# Shaping a nanobody against a staphylococcal CNA-B domain

A tryptophan on a beta strand is the landmark of this site on the CNA-B domain of the fibrinogen-binding protein from Staphylococcus epidermidis. All structures and outcomes here come from computational predictions of the interface, not from measurement.

Target sequence: KTYKIGDYVWEDVDKDGIQNTNDNEKPLSNVLVTLTYPDGTSKSVRTDEDGKYQFDGLKNGLTYKITFETPEGYTPTLKHSGTNPALDSEGNSVWVTINGQDDMTIDSGFYQTP

Starting nanobody: EVQLVESGGGLVQPGGSLTLSCAASGSTSRIVQRAWYRQAPGKKRELVAGILLNGDIFYMDSVKGRFTISRDNAKNSVYLQMNSLRAEDTAVYYCAALEDSDDDDDDFDEYWGQGTLVTVSS

Folding the sequences together gives this model.
């Protein structure tokens, strides 16, 4: 049995330079998202027109790194969202451990650099 | 087949330190992840720290800055240096080794040690 990681990249349209949370007012398409396997190999996808991305074929118990490439002219939000809060995050990367189900909560936000 | 043997647990006062060791033997060539888990009474087992085949290291938030995982490939061993211990760190600590099996398997093999008790108490 294999599992999935996703889901969404968005733009914080409040352009005052302060991260405001909440809804997904504007999806960000064509953002490069890279999954790094425990052996160091990787696979990349780009977000679609709705800001969505997905990786399949992941295995229970293993820990993967998801890296969001910062689009030109943008700044990442201070925190990444997700349901795996027991593991730390670094910059534009998040560690995700599969715990017996898909994790479609690994989201990332950006705002336009002032 | 992989066998894991933990050592280093014991009784320590708050603020103290312990080093846990986990020696692996057997067919370890397929191991892609070594990790430490812990389980306190009445709680679910939780992932504490891990080290991946590529050398990347991760920690749960509550232990970052206090615990350090390391690996000695020549001895097939991983270690968990635990500093600034707190009562909430009291648990049985388990080491784990996880394979990434061939594509035709549904799951991968996971191997566990017997557990070593760490008690943090004044």
């Amino acid at each position: 049995k294999t599992y999935k990681i996703g889901d969404y990249v968005w733009e914080d349209v409040d352009k005052d330079g302060i991260q405001n949370t909440n809804d997904n007012e504007k999806p960000l398409s064509n953002v490069l998202v890279t999954l790094t396997y425990p052996d160091g190999t990787s696979k990349s996808v780009r977000t679609d027109e709705d800001g969505k991305y997905q990786f399949d074929g992941l295995k229970n118990g293993l820990t993967y790194k998801i890296t969001f490439e910062t689009p030109e002219g943008y700044t990442p939000t201070l925190k990444h969202s997700g349901t795996n809060p027991a593991l730390d995050s670094e910059g534009n990367s998040v560690w995700v451990t599969i715990n017996g189900q898909d994790d479609m909560t690994i989201d990332s936000g950006f705002y336009q650099t002032p | 087949e992989v066998q894991l043997v933990e050592s280093g647990g014991g009784l320590v006062q708050p603020g103290g330190s312990l080093t846990l060791s986990c020696a692996a033997s057997g067919s370890t060539s397929r191991i892609v992840q070594r990790a430490w888990y812990r389980q306190a009474p009445g709680k679910k087992r939780e992932l504490v720290a891990g080290i991946l085949l590529n050398g990347d290291i991760f920690y749960m938030d509550s232990v970052k800055g206090r615990f350090t995982i390391s690996r000695d490939n020549a001895k097939n061993s991983v270690y968990l240096q635990m500093n600034s211990l707190r009562a909430e760190d009291t648990a049985v600590y388990y080491c784990a080794a996880l394979e990434d099996s061939d594509d035709d398997d549904d799951d991968f093999d996971e191997y566990w040690g017997q557990g070593t008790l760490v008690t943090v108490s004044s």

Numbering runs sequentially along each chain, without an antibody scheme. The landmark is target Trp95, and the starting nanobody is the current lead.

## Trial 1: serine 101 to aspartate, aspartate 106 to tyrosine

In CDR3, binder Ser101 hydrogen-bonds through its backbone to target Lys59, while binder Asp106 has no stable partner. Computed binding goes down. The new Asp101 only grazes Lys59, and Tyr106 finds no lasting contact. The lost bond may contribute, though neither mutation is tested alone.

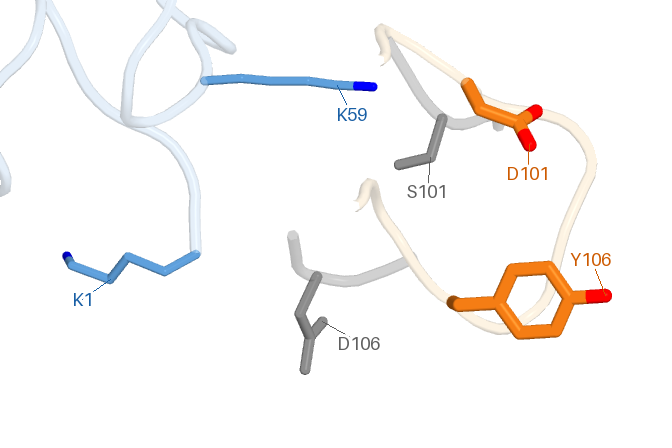
Serine 101 to aspartate and aspartate 106 to tyrosine, with old side chains gray, new ones orange, and target Lys1 and Lys59 blue. These views use one predicted model apiece and draw its polar contacts as dashes; the text follows the consensus of the predictions, so the two can differ.

## Trial 2: asparagine 54 to isoleucine, aspartate 56 to glutamine, phenylalanine 58 to lysine

In CDR2, binder Asn54 shares a backbone hydrogen bond with target Pro38, Asp56 forms a salt bridge with target Lys65, and Phe58 rests on target Thr63 and Trp95. The variant is a far poorer predicted binder. No reliable pose emerges, but removing a charge pair and an aromatic contact together is plausibly costly.

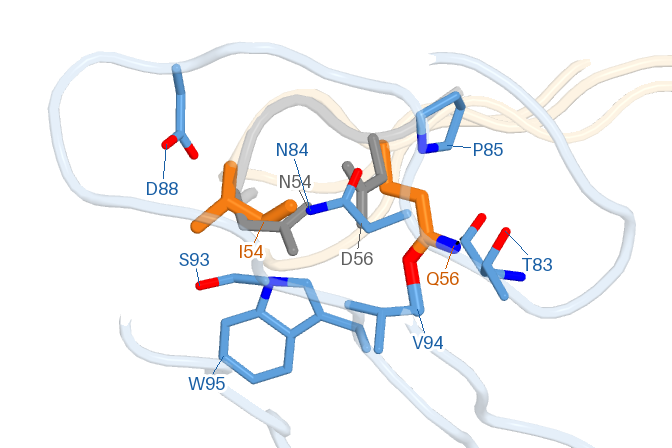
Asparagine 54 to isoleucine and aspartate 56 to glutamine, with the earlier binder overlaid and target Asn84, Asp88 and Trp95 shown.

## Trial 3: valine 32 to tryptophan, leucine 52 to isoleucine

Binder Val32 in CDR1 touches target Pro38 and Leu62, and binder Leu52 in CDR2 also meets Pro38. Computed binding falls steeply, and the nanobody's placement becomes uncertain. Tryptophan may be too bulky, or isoleucine's branching may fit badly.

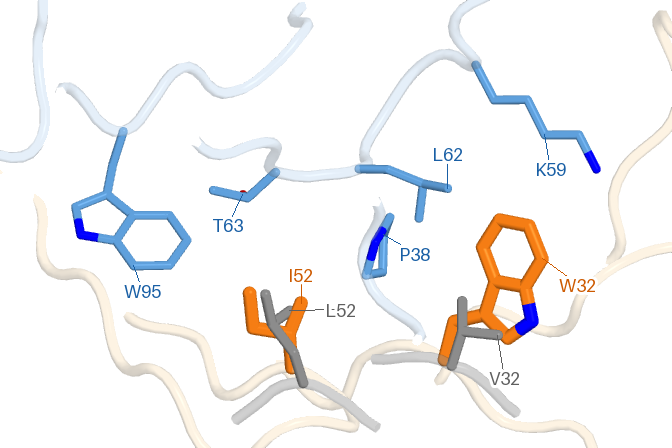
Valine 32 to tryptophan and leucine 52 to isoleucine, with target Pro38, Leu62 and Trp95.

## Trial 4: isoleucine 57 to histidine, phenylalanine 58 to arginine, phenylalanine 108 to serine

Binder Ile57 skims target Trp95, which binder Phe58 packs against. In CDR3, Phe108 lies on target Asn60 and Gly61. The result is a much poorer predicted binder, with no dependable geometry. Trading hydrophobic side chains for polar ones probably sacrifices packing.

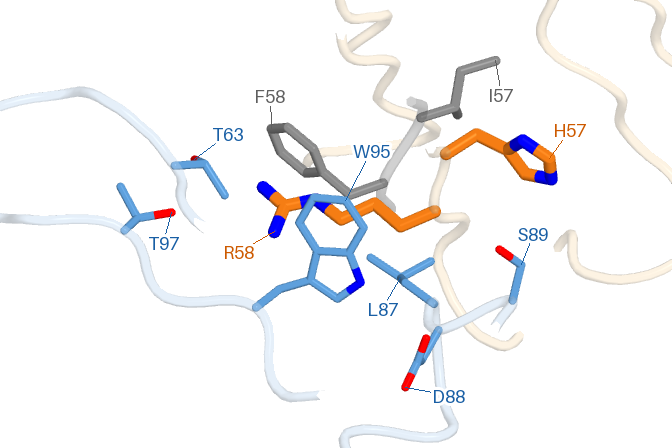
Isoleucine 57 to histidine and phenylalanine 58 to arginine, with target Thr63, Leu87 and Trp95.

## Trial 5: phenylalanine 58 to leucine

Only the binder's ring against target Thr63 and Trp95 changes. Computed binding drops sharply, leaving no trustworthy pose. Leucine is hydrophobic too, so the position appears to need phenylalanine's size or flat aromatic face, consistent with the lysine and arginine variants.

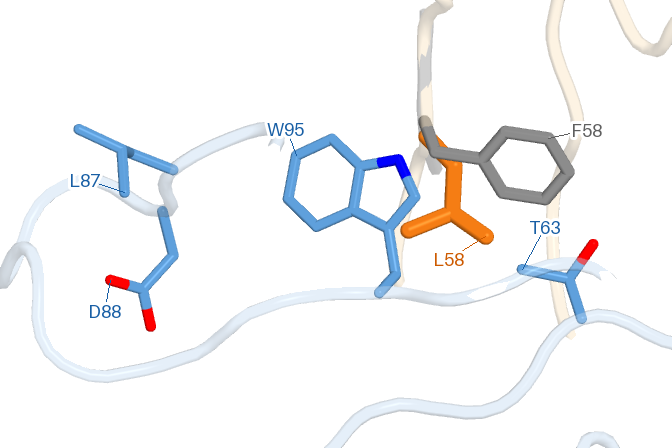
Phenylalanine 58 to leucine, with target Thr63, Leu87 and Trp95.

## Trial 6: glutamine 33 to tyrosine

Binder Gln33 in CDR1 hydrogen-bonds to the target backbone at Gly61 and Thr63, bonds to the Thr63 side chain, and leans on Leu62. Tyrosine makes a far poorer predicted binder that cannot be placed reliably. A rigid phenol probably cannot mimic a slender amide that both donates and accepts hydrogen bonds.

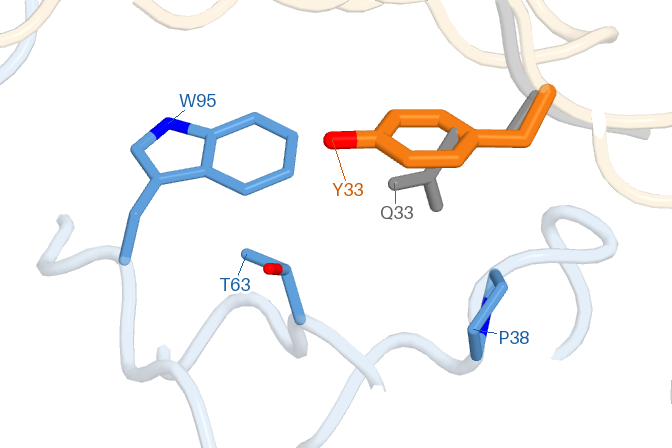
Glutamine 33 to tyrosine, with the earlier binder overlaid and target Pro38, Thr63 and Trp95 shown.

## Trial 7: phenylalanine 108 to proline

Binder Phe108 sits against target Asn60 and Gly61. Computed binding goes up, and this variant becomes the current lead. Proline contacts target Lys59, Asn60 and Leu62. Binder Asp105 gains a backbone bond with target Lys1, although binder Asp100 leaves Leu62. The compact ring may help CDR3 settle against the target.

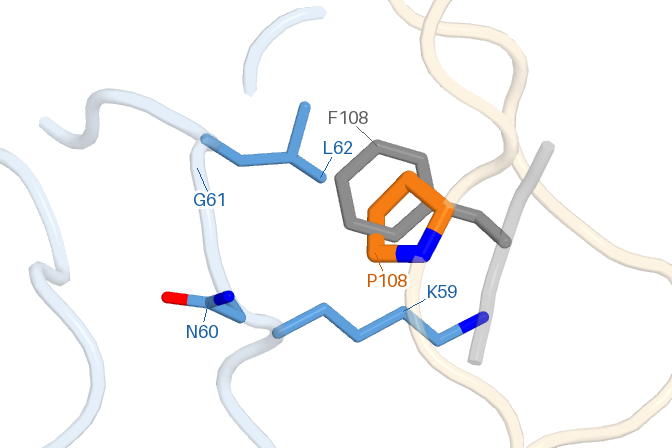
Phenylalanine 108 to proline, with target Lys59, Asn60, Gly61 and Leu62.

## Trial 8: asparagine 54 to serine, proline 108 to tyrosine

Binder Asn54 touches target Pro38 and Gly40, while binder Pro108 meets target Lys59, Asn60 and Leu62. Computed binding is essentially unchanged, so the current lead stays. Serine keeps the backbone bond and also bonds to the Pro38 backbone through its side chain, while tyrosine hydrogen-bonds to Asn60. Losing the salt bridge from binder Asp56 to target Lys65 may offset these gains.

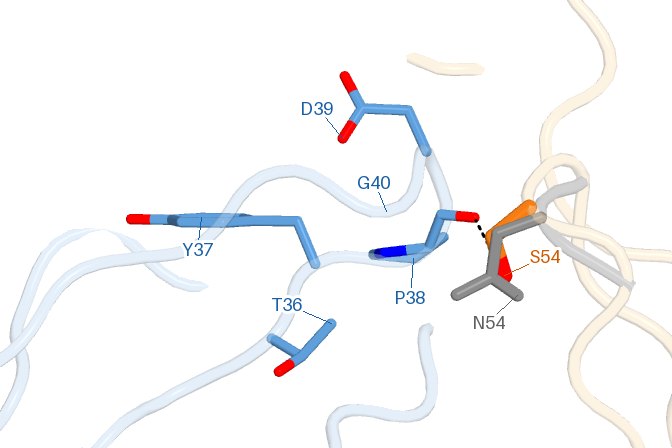
Asparagine 54 to serine, with target Pro38, Asp39 and Gly40.

## Trial 9: serine 101 to aspartate, aspartate 106 to glutamate, proline 108 to valine

These binder positions surround target Lys59: Ser101 bonds to it, Asp106 brushes it and Pro108 packs against it. The variant is about as good a predicted binder, and is not kept. Binder Asp101 loses contact, but Asp100 and Asp103 gain contacts with Lys59, perhaps compensating. Valine retains packing on target Lys59 and Leu62.

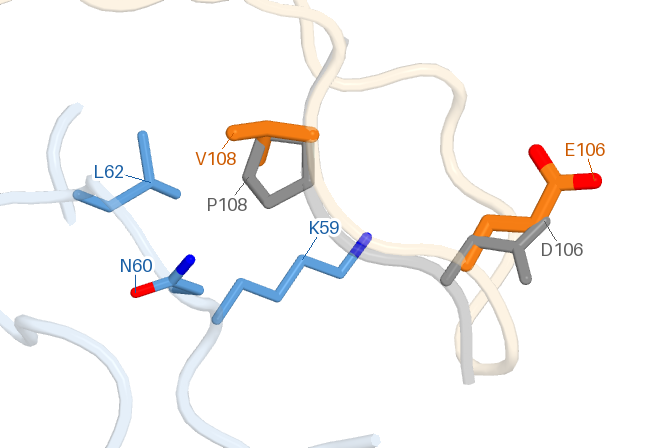
Aspartate 106 to glutamate and proline 108 to valine, with target Lys59, Asn60 and Leu62.

## Trial 10: asparagine 54 to serine, aspartate 104 to glutamate

Binder Asn54 lies against target Pro38 and Gly40, and Asp104 in CDR3 hardly reaches target Thr2 and Lys59. Computed binding rises slightly, and both mutations enter the current lead. Serine preserves the backbone bond with Pro38, and glutamate remains peripheral. The contacts do not explain the gain.

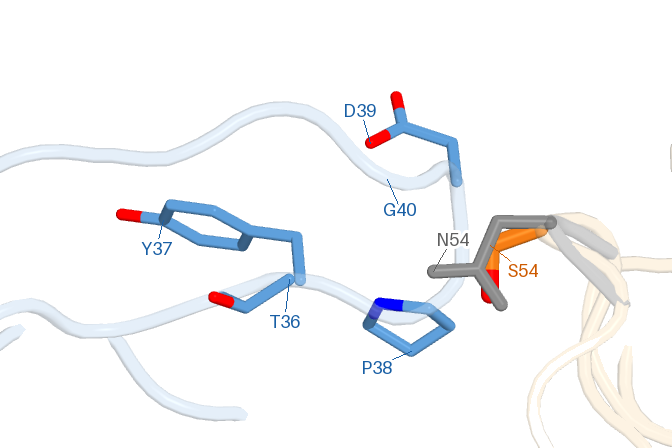
Asparagine 54 to serine, beside target Thr36 through Gly40.

## Trial 11: leucine 53 to lysine, tyrosine 59 to arginine

In CDR2, binder Leu53 shares a backbone bond with target Pro38 and touches target Asp39, while binder Tyr59 grazes target Asp88. Computed binding holds about level, and neither mutation is kept. Lysine preserves leucine's contacts, and arginine makes a backbone bond with Asp88. Binder Lys64 gains a salt bridge with target Glu90, but binder Asp61 approaches the like-charged Asp88, so the effects may cancel.

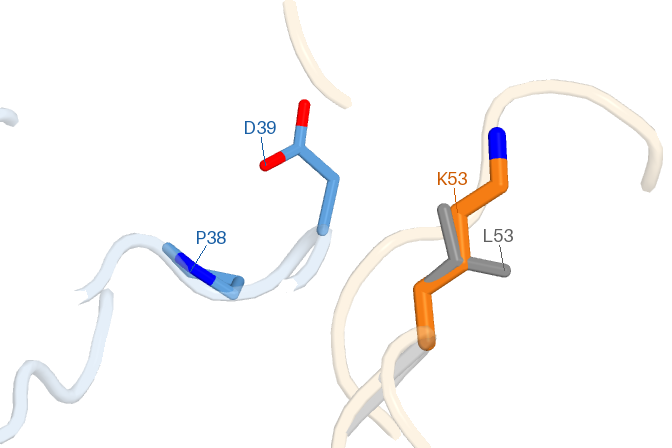
Leucine 53 to lysine, with target Pro38 and Asp39.

## Trial 12: aspartate 56 to glutamate, leucine 98 to phenylalanine, proline 108 to valine

Binder Asp56 pairs with target Lys65 and touches Trp95. In CDR3, Leu98 covers target Gly61 and Leu62, and Pro108 meets target Lys59, Asn60 and Leu62. The combination is a better predicted binder and becomes the current lead.

Glutamate and phenylalanine keep their predecessors' partners, valine holds Lys59 and Leu62, and binder Asp100 and Asp106 gain contacts with Lys59. A longer acid or a broader ring may fit more closely, but no mutation can take the credit alone.

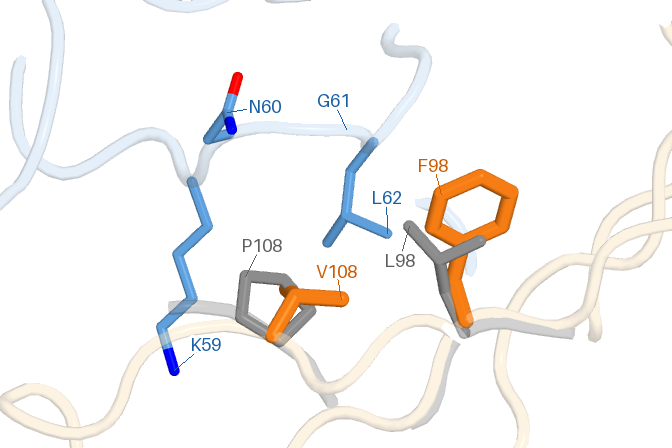
Leucine 98 to phenylalanine and proline 108 to valine, with target Lys59, Gly61 and Leu62.

## Trial 13: glutamine 33 to serine, glutamate 104 to glutamine, glutamate 110 to asparagine

Binder Gln33 bonds to the target backbone at Gly61 and Thr63, whereas Glu104 and Glu110 in CDR3 make only glancing contact. Computed binding plunges, and the pose is unresolved. Serine is probably too short to replace glutamine, although the lost charges may also matter.

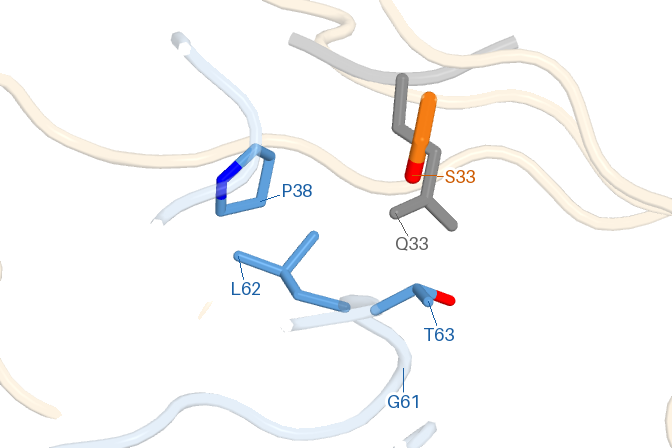
Glutamine 33 to serine, with target Gly61, Leu62 and Thr63.

## Trial 14: leucine 52 to tryptophan, aspartate 106 to glutamate

Binder Leu52 contacts target Pro38 and Trp95, and the backbone of binder Asp106 bonds to target Lys59. This is a poorer predicted binder, so the current lead stands. Glutamate keeps that bond, while tryptophan spreads across more of the target and hydrogen-bonds to its Thr63 backbone. However, binder Val32, Leu47 and Leu53 lose packing, suggesting that the large ring gains its contacts at their expense.

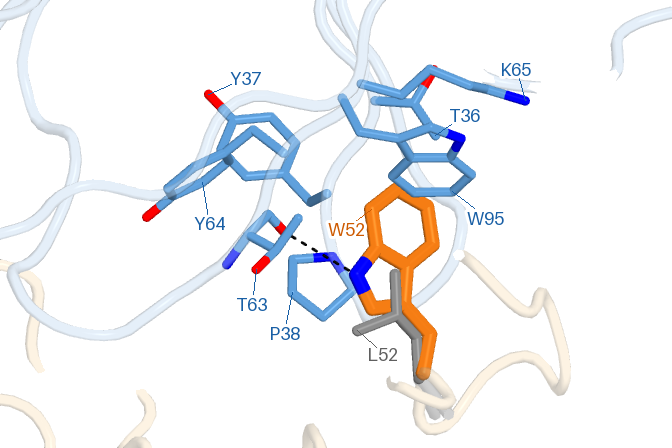
Leucine 52 to tryptophan, with target Pro38, Thr63, Lys65 and Trp95.

## What the predictions favor

The best design comes from trial 12 and is a far better predicted binder than the start. It carries asparagine 54 to serine, aspartate 56 to glutamate, leucine 98 to phenylalanine, aspartate 104 to glutamate and phenylalanine 108 to valine.

Final nanobody: EVQLVESGGGLVQPGGSLTLSCAASGSTSRIVQRAWYRQAPGKKRELVAGILLSGEIFYMDSVKGRFTISRDNAKNSVYLQMNSLRAEDTAVYYCAAFEDSDDEDDDVDEYWGQGTLVTVSS

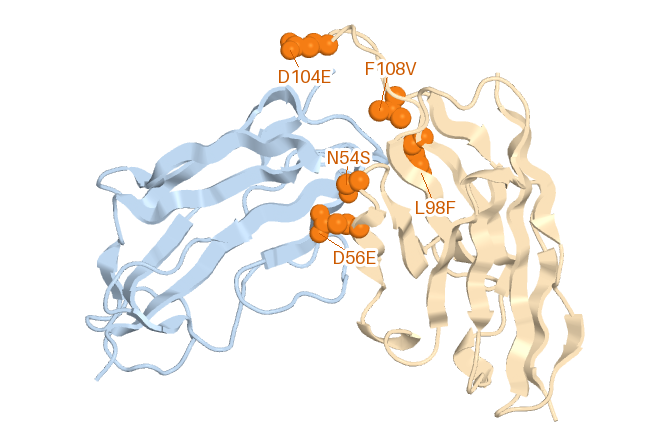
The final complex, with the target pale blue, the binder pale orange and side chains that differ from the start as orange spheres.

The predictions most clearly favor keeping binder Gln33, whose amide reaches the target backbone at Gly61 and Thr63, and binder Phe58, whose ring meets target Thr63, Leu87 and Trp95. Binder position 108 does better with proline than phenylalanine, and accepts valine or tyrosine alongside other mutations.

Combined mutations more tentatively support an acid at binder position 56 facing target Lys65, a hydrophobic side chain at 98 over target Gly61 and Leu62, and an acidic CDR3 around target Lys59. Binder positions 53 and 54 hold target Pro38 through their backbones and tolerate some variation.

The predictions argue against replacing binder Gln33 or Phe58, and they favor modest aliphatic side chains over tryptophan at binder positions 32 and 52.